Client: My target is a DUF4968 domain-containing protein from Chryseobacterium, possibly just one domain of it.

Target sequence: MSKFFFIIYMFFAGLSIHAQNFENKFQVSFQDSFQKDTVSLRIGKCEVINNKVLISREIGFTGVRVELHELNKIIVFENGNTILEKKCSFNLSKDLKFYFILNKKKSSLDINLNNGKYIGLSKNKKEGEAFILQQLKRPFEYD

Starting minibinder: MLKFIVERTGDATNQNGEELPSWRVFQDGKELRVLFPDMDLDEVRAKLKRYKGLDPDEPIELIEV

In silico complex, binder last:
Amino acid sequence: MSKFFFIIYMFFAGLSIHAQNFENKFQVSFQDSFQKDTVSLRIGKCEVINNKVLISREIGFTGVRVELHELNKIIVFENGNTILEKKCSFNLSKDLKFYFILNKKKSSLDINLNNGKYIGLSKNKKEGEAFILQQLKRPFEYD
Amino acid sequence: MLKFIVERTGDATNQNGEELPSWRVFQDGKELRVLFPDMDLDEVRAKLKRYKGLDPDEPIELIEV
Repeated sequence: MSKFFFIIYMFFAGLSIHAQNFENKFQVSFQDSFQKDTVSLRIGKCEVINNKVLISREIGFTGVRVELHELNKIIVFENGNTILEKKCSFNLSKDLKFYFILNKKKSSLDINLNNGKYIGLSKNKKEGEAFILQQLKRPFEYD
Repeated sequence: MLKFIVERTGDATNQNGEELPSWRVFQDGKELRVLFPDMDLDEVRAKLKRYKGLDPDEPIELIEV
């Protein structure tokens, strides 16, 4: 415990300085109840996930998340590794249009970031090929 | 019998700004970092049993705060 605390403290001191330069403008996390489901996501004109197979862990997380940095940079992470980085511009004063494909079923949602910039998407096991969407104003935390 | 404190998350909303039935769960005074989105307490109970490796028929106690 104490050795881990010292290492984390020194890490956070350095990482906090660097992390302060990369503010998340929004974040999308793929979360619970995916069981080898194939997902595509386009936000506005920006394709961010294309035919990605998702598997949820028991904590309710797939390890896949999308972040917008500096209003013009989409980064997609899988288990902490960058798997895509591309330039896409967004006007965050308007709702964002999310276009989904979940196992060949297309859908769309208008997302208002005033309800929270941290967006969680889970598969709705009760309704088949639909998502459960939740928004928070704080980051999602999980083990 | 395992005992968990469950608290409805007041800051989770759906896309329409409506409160979403999501939960924070505590065991022995420590918050579990497990997601419980859009679940009733029966679903929370079932997920907790899976997470803790318990048989589905093993009783556990949830105390709502």

How does this 65-residue design sit?

Consultant: Mostly on its loops. Binder residues 11 to 22 lie by the target's Asn115, Gln134, Gln135 and Arg138, while binder residues 33 to 35 meet Ile59 and the target's tail, Glu141 to Asp143. The binder's helix adds salt bridges to Asp32, Glu58 and Lys126. All structures and binding effects here are computed predictions, not experimental measurements.

Client: With that as the reference, what about glycine 17 to histidine plus leucine 35 to aspartate?

Consultant: Gly17 grazes the target's Asn115. Leu35 rests against target Gln31 and Gly60 and pairs backbones with Ile59. Predicted affinity decreases sharply, and the mutant has no reliable pose. Putting a charge where leucine packed may be costly, though either edit could be responsible.

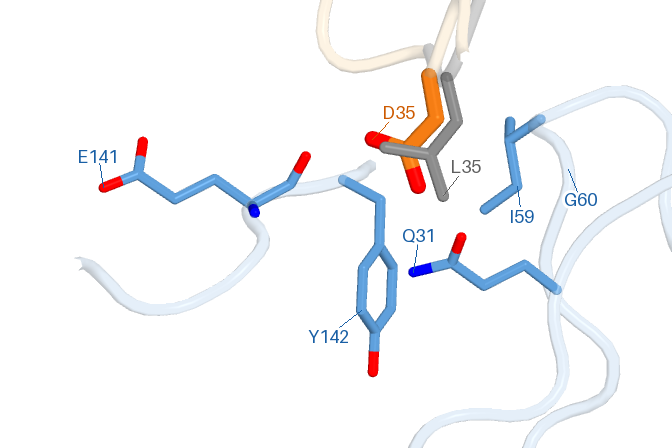
Leucine 35 to aspartate, overlaid on the reference pose near target Gln31, Ile59 and Gly60, with the old side chain gray, the new one orange and target residues blue. These views use one predicted model apiece and draw its polar contacts as dashes; the text counts only contacts that most of the models share.

Client: And leucine 20 to glutamate with leucine 35 to lysine?

Consultant: Leu20 lies against the target's Gln134, and Leu35 against its Gln31 and Gly60. The pair is predicted to diminish binding greatly. No clear placement emerges, but both edits trade a hydrophobic contact for a charge that probably prefers water.

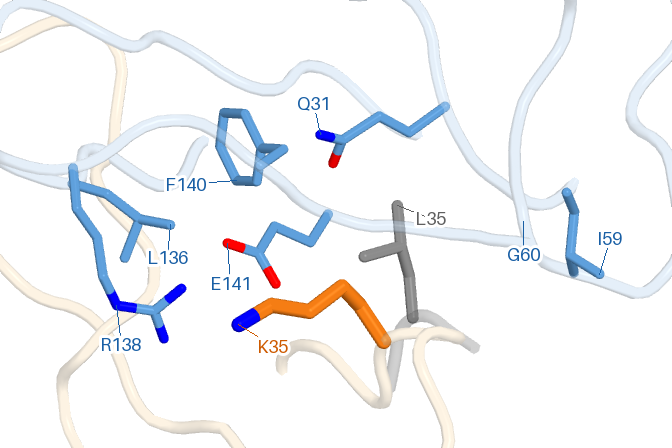
Leucine 35 to lysine, overlaid on the reference pose near target Gln31, Ile59 and Gly60.

Client: What about aspartate 38 to proline and glutamate 43 to arginine?

Consultant: Asp38 touches the target's Ile132, and Glu43 forms a salt bridge with its Lys126. There is a large decrease in predicted affinity, with no dependable pose. Arginine might repel Lys126, and proline might distort the loop.

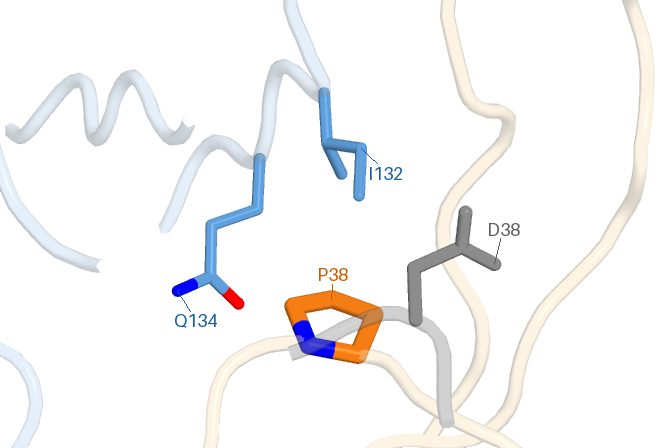
Aspartate 38 to proline, overlaid on the reference pose beside target Ile132 and Gln134.

Client: Glycine 17 to proline, together with leucine 20 to glutamine?

Consultant: Gly17 brushes target Asn115, while Leu20 leans on target Gln134. Predicted affinity decreases steeply, and the binder's position is uncertain. The loop may need glycine's flexibility, leucine's packing, or both.

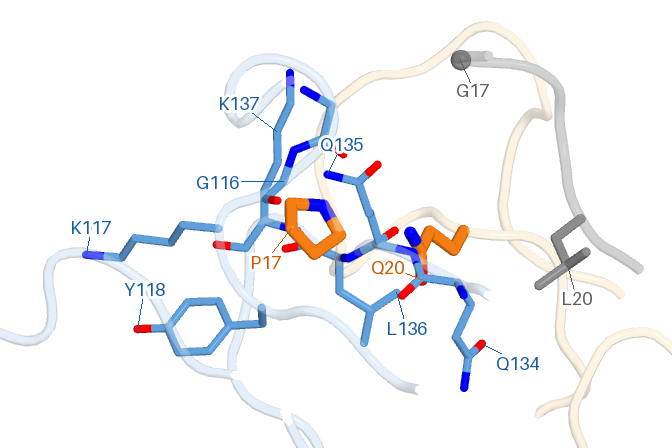
Glycine 17 to proline and leucine 20 to glutamine, overlaid on the reference pose near target Asn115 and Gln134.

Client: How does arginine 33 to tyrosine fare?

Consultant: Arg33 lies along the target's tail, forming a salt bridge with Glu141 and a backbone hydrogen bond with Asp143. This edit is predicted to diminish binding. The mutant cannot be placed reliably, but losing the positive charge beside an acidic tail is a plausible cause.

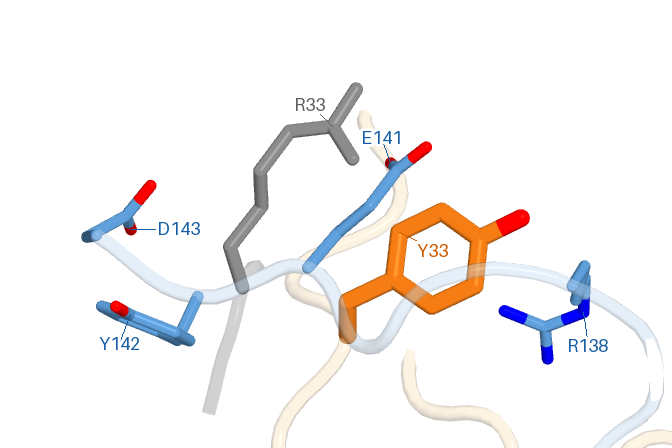
Arginine 33 to tyrosine, overlaid on the reference pose by target Glu141, Tyr142 and Asp143.

Client: And glutamine 15 to arginine?

Consultant: Gln15 hydrogen-bonds through its backbone to the target's Asn115. Predicted affinity increases greatly, making this mutant the reference. The pose shifts: binder Thr13 switches its backbone pairing from target Gln135 to Leu133, and binder Asp11 takes over from Leu20 and Ser22 at target Gln134. Arg15 itself sits near the target's like-charged Lys105, so the gain probably comes from the new alignment more than from arginine's own contacts.

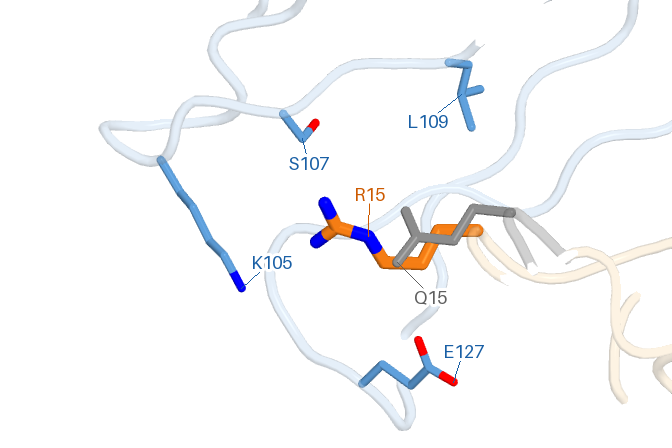
Glutamine 15 to arginine, with the old binder overlaid on the new pose, near target Lys105, Ser107, Leu109 and Glu127.

Client: What does valine 34 to alanine do?

Consultant: Val34 nestles against the target's Ile59. Shortening it is predicted to diminish binding severely. Alanine still reaches Ile59, and binder Ser22 regains its bond to target Gln134, but Asp11 stops packing there and binder Arg33 loses a hydrogen bond to Asp143. Valine's bulk may help seat the surrounding interface.

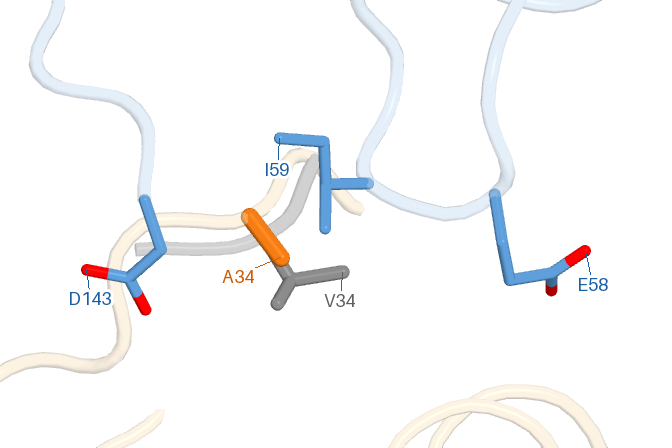
Valine 34 to alanine, with target Glu58, Ile59 and Asp143.

Client: How about threonine 13 to serine plus methionine 39 to glutamate?

Consultant: Thr13 pairs backbones with target Leu133, and Met39 only skims target Asp32 and Lys126. Predicted affinity decreases sharply, leaving no trustworthy pose. Serine may support an extended backbone less well, or glutamate may repel Asp32.

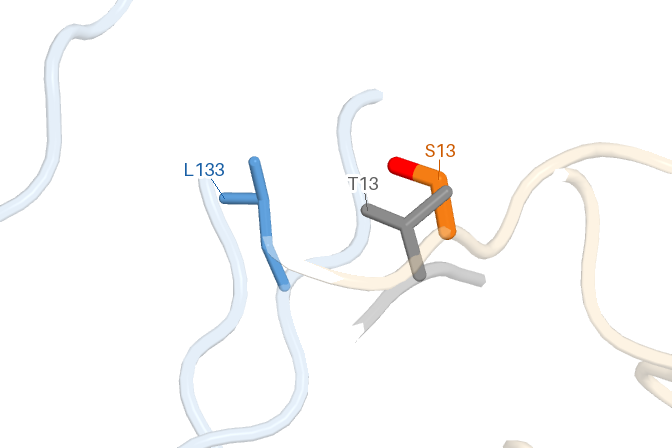
Threonine 13 to serine, beside target Leu133.

Client: And methionine 39 to arginine alone?

Consultant: Met39 has just that light contact with the target's Asp32 and Lys126. The edit is predicted to diminish binding greatly, again without a clear pose. The contacts don't explain this. Since mutants carrying either charge here fare poorly, methionine may support the binder's own loop.

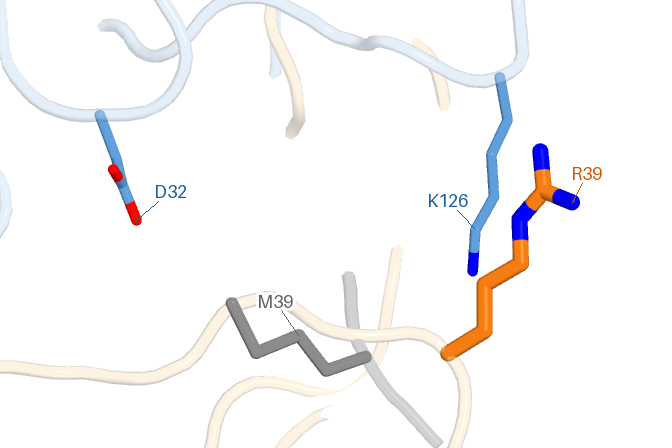
Methionine 39 to arginine, overlaid on the reference pose near target Asp32 and Lys126.

Client: What of alanine 12 to valine with threonine 13 to glutamine?

Consultant: Ala12 hardly reaches the target's Ile132 and Leu133, while Thr13 holds the backbone bond to Leu133. Predicted affinity increases, and both edits enter the reference. Gln13 keeps that bond, and Val12 settles against target Gln134. Binder Arg15 gains a salt bridge to Glu127, though binder Tyr51 leaves Ile59. Valine's larger surface may help, but the credit cannot be divided.

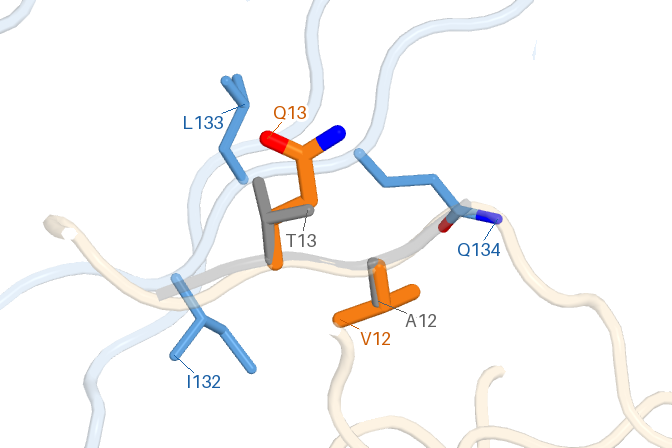
Alanine 12 to valine and threonine 13 to glutamine, with target Ile132, Leu133 and Gln134.

Client: What happens with arginine 15 to glutamine and arginine 33 to lysine?

Consultant: Arg15 pairs with target Glu127 but remains near Lys105. Arg33 follows the target's tail, now without its salt bridge. Together the edits are predicted to boost binding, and this becomes the reference.

The restored Gln15 hydrogen-bonds to the target's Ser107 and the backbones of Ser108 and Phe131, and fits against Leu109, Ala130 and Phe131. Lys33 keeps the tail contacts and recovers the Glu141 salt bridge, while binder Gln13 adds packing against Leu133. Either edit could contribute. Glutamine apparently finds a niche that it did not occupy in the starting pose.

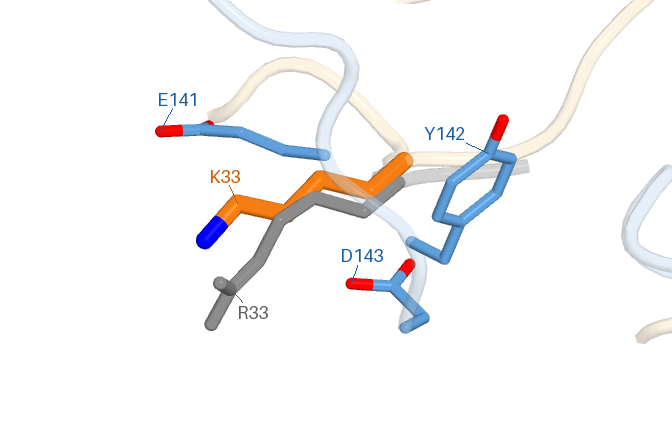
Arginine 33 to lysine, with target Glu141, Tyr142 and Asp143.

Client: Aspartate 11 to serine, plus valine 34 to tyrosine?

Consultant: Asp11 both touches and hydrogen-bonds to target Gln134, and Val34 sits on target Ile59. The decrease in predicted affinity is large. Ser11 retains only the hydrogen bond, and Tyr34 finds no stable contact. Binder Pro37 also leaves Asp32, and binder Lys47 loses its bond to Glu58's backbone. The ring may be too big for this spot.

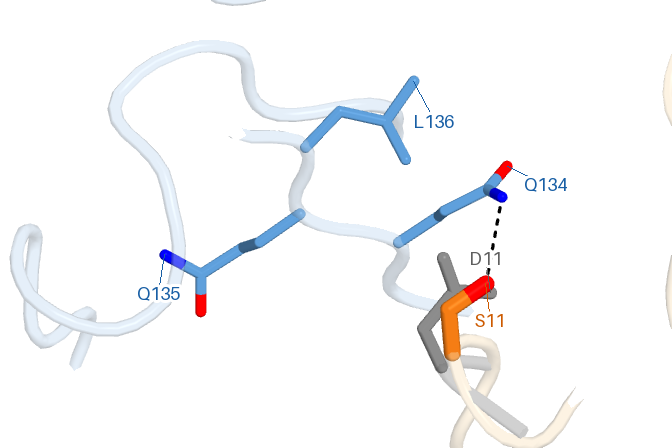
Aspartate 11 to serine, with target Gln134, Gln135 and Leu136.

Client: And valine 12 to isoleucine with leucine 35 to proline?

Consultant: Val12 meets target Gln134. Leu35 now contacts target Gln31, Gly60 and Tyr142, besides pairing backbones with Ile59. This mutant is predicted to diminish binding substantially. Ile12 adds contact with target Ile132, but Pro35 keeps only Tyr142, and binder Gln15 and Lys47 lose bonds to the target's backbone. Proline lacks an amide hydrogen, which could explain the lost Ile59 pairing.

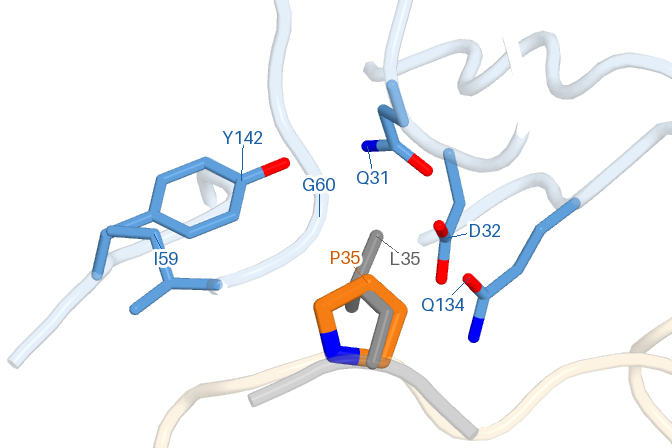
Leucine 35 to proline, with target Gln31, Ile59, Gly60 and Tyr142.

Client: How do aspartate 11 to tyrosine and valine 34 to leucine compare?

Consultant: In the reference, Asp11 bonds to target Gln134 and Val34 touches target Ile59. Predicted affinity decreases. Leu34 maintains its contact, whereas Tyr11 merely skirts the target from Leu133 to Leu136. The lost hydrogen bond is a likely factor, although leucine's shape may also matter.

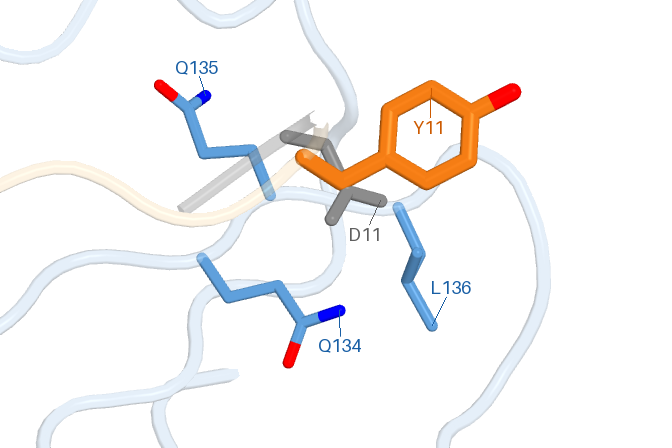
Aspartate 11 to tyrosine, with target Gln134, Gln135 and Leu136.

Client: What about leucine 35 to aspartate with aspartate 38 to serine?

Consultant: Leu35 sits among the target's Gln31, Gly60 and Tyr142. Asp38 touches target Ile132 and Lys126, forming a salt bridge with the latter. Here predicted affinity decreases sharply. Asp35 keeps the Ile59 backbone pairing and hydrogen-bonds to Tyr142 but loses Gln31. Ser38 offers only a backbone bond to Lys126, and binder Gln15 slips off Leu109. Partly burying a charge and losing a salt bridge could both hurt.

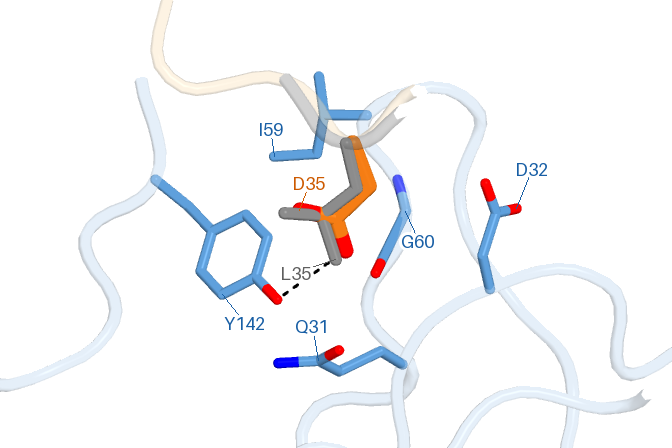
Leucine 35 to aspartate, with target Gln31, Ile59, Gly60 and Tyr142.

Client: And valine 12 to leucine with glutamine 15 to methionine?

Consultant: Val12 rests on target Gln134, and Gln15 hydrogen-bonds to target Ser107, Ser108 and Phe131. Predicted affinity is essentially unchanged, so the reference stays. Leu12 additionally reaches target Ile132, while Met15 fills the same niche without hydrogen bonds. Binder Glu43 gains a salt bridge to Lys125, and binder Asp38 stops packing against Lys126. The gains may roughly offset the losses.

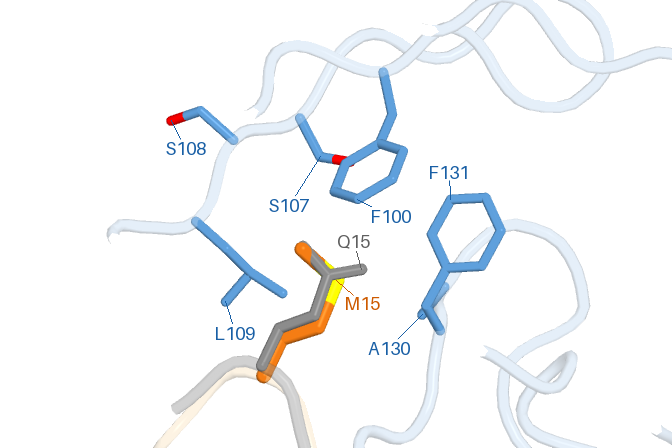
Glutamine 15 to methionine, with target Ser107, Leu109, Ala130 and Phe131.

Client: Which design comes out best overall?

Consultant: The one carrying alanine 12 to valine, threonine 13 to glutamine and arginine 33 to lysine, with position 15 back at glutamine. Its predicted affinity is far above the start's, and its interface is modelled with confidence.

Final sequence: MLKFIVERTGDVQNQNGEELPSWRVFQDGKELKVLFPDMDLDEVRAKLKRYKGLDPDEPIELIEV

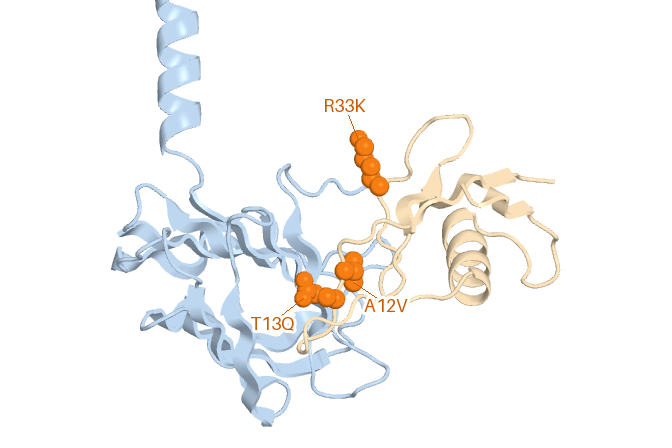
The final complex, with the target pale blue, the binder pale orange and side chains that differ from the start as orange spheres.

Client: So what does this target want from a binder?

Consultant: The predictions favor two binder loops anchored by backbone pairing. In one, Gln13 pairs with target Leu133, while hydrogen-bonding Asp11 and aliphatic Val12 meet Gln134. Position 15 fills the niche by target Leu109 and Phe131 with glutamine, though methionine appears tolerated alongside Leu12.

In the other, they favor a positive side chain at 33 for the acidic tail, compact valine at 34 against Ile59, and leucine at 35, whose backbone pairs with that same residue. Around these, they favor keeping Met39 and the complementary charges of binder Asp38, Lys47 and Arg50, which face target Lys126, Asp32 and Glu58 respectively.

They argue against tyrosine at 33, alanine at 34 and arginine at 39. Less certainly, since these edits come only in pairs, they also disfavor charge or proline at 35, tyrosine at 34, and replacing the binder's Asp11, Gly17, Leu20 or Asp38.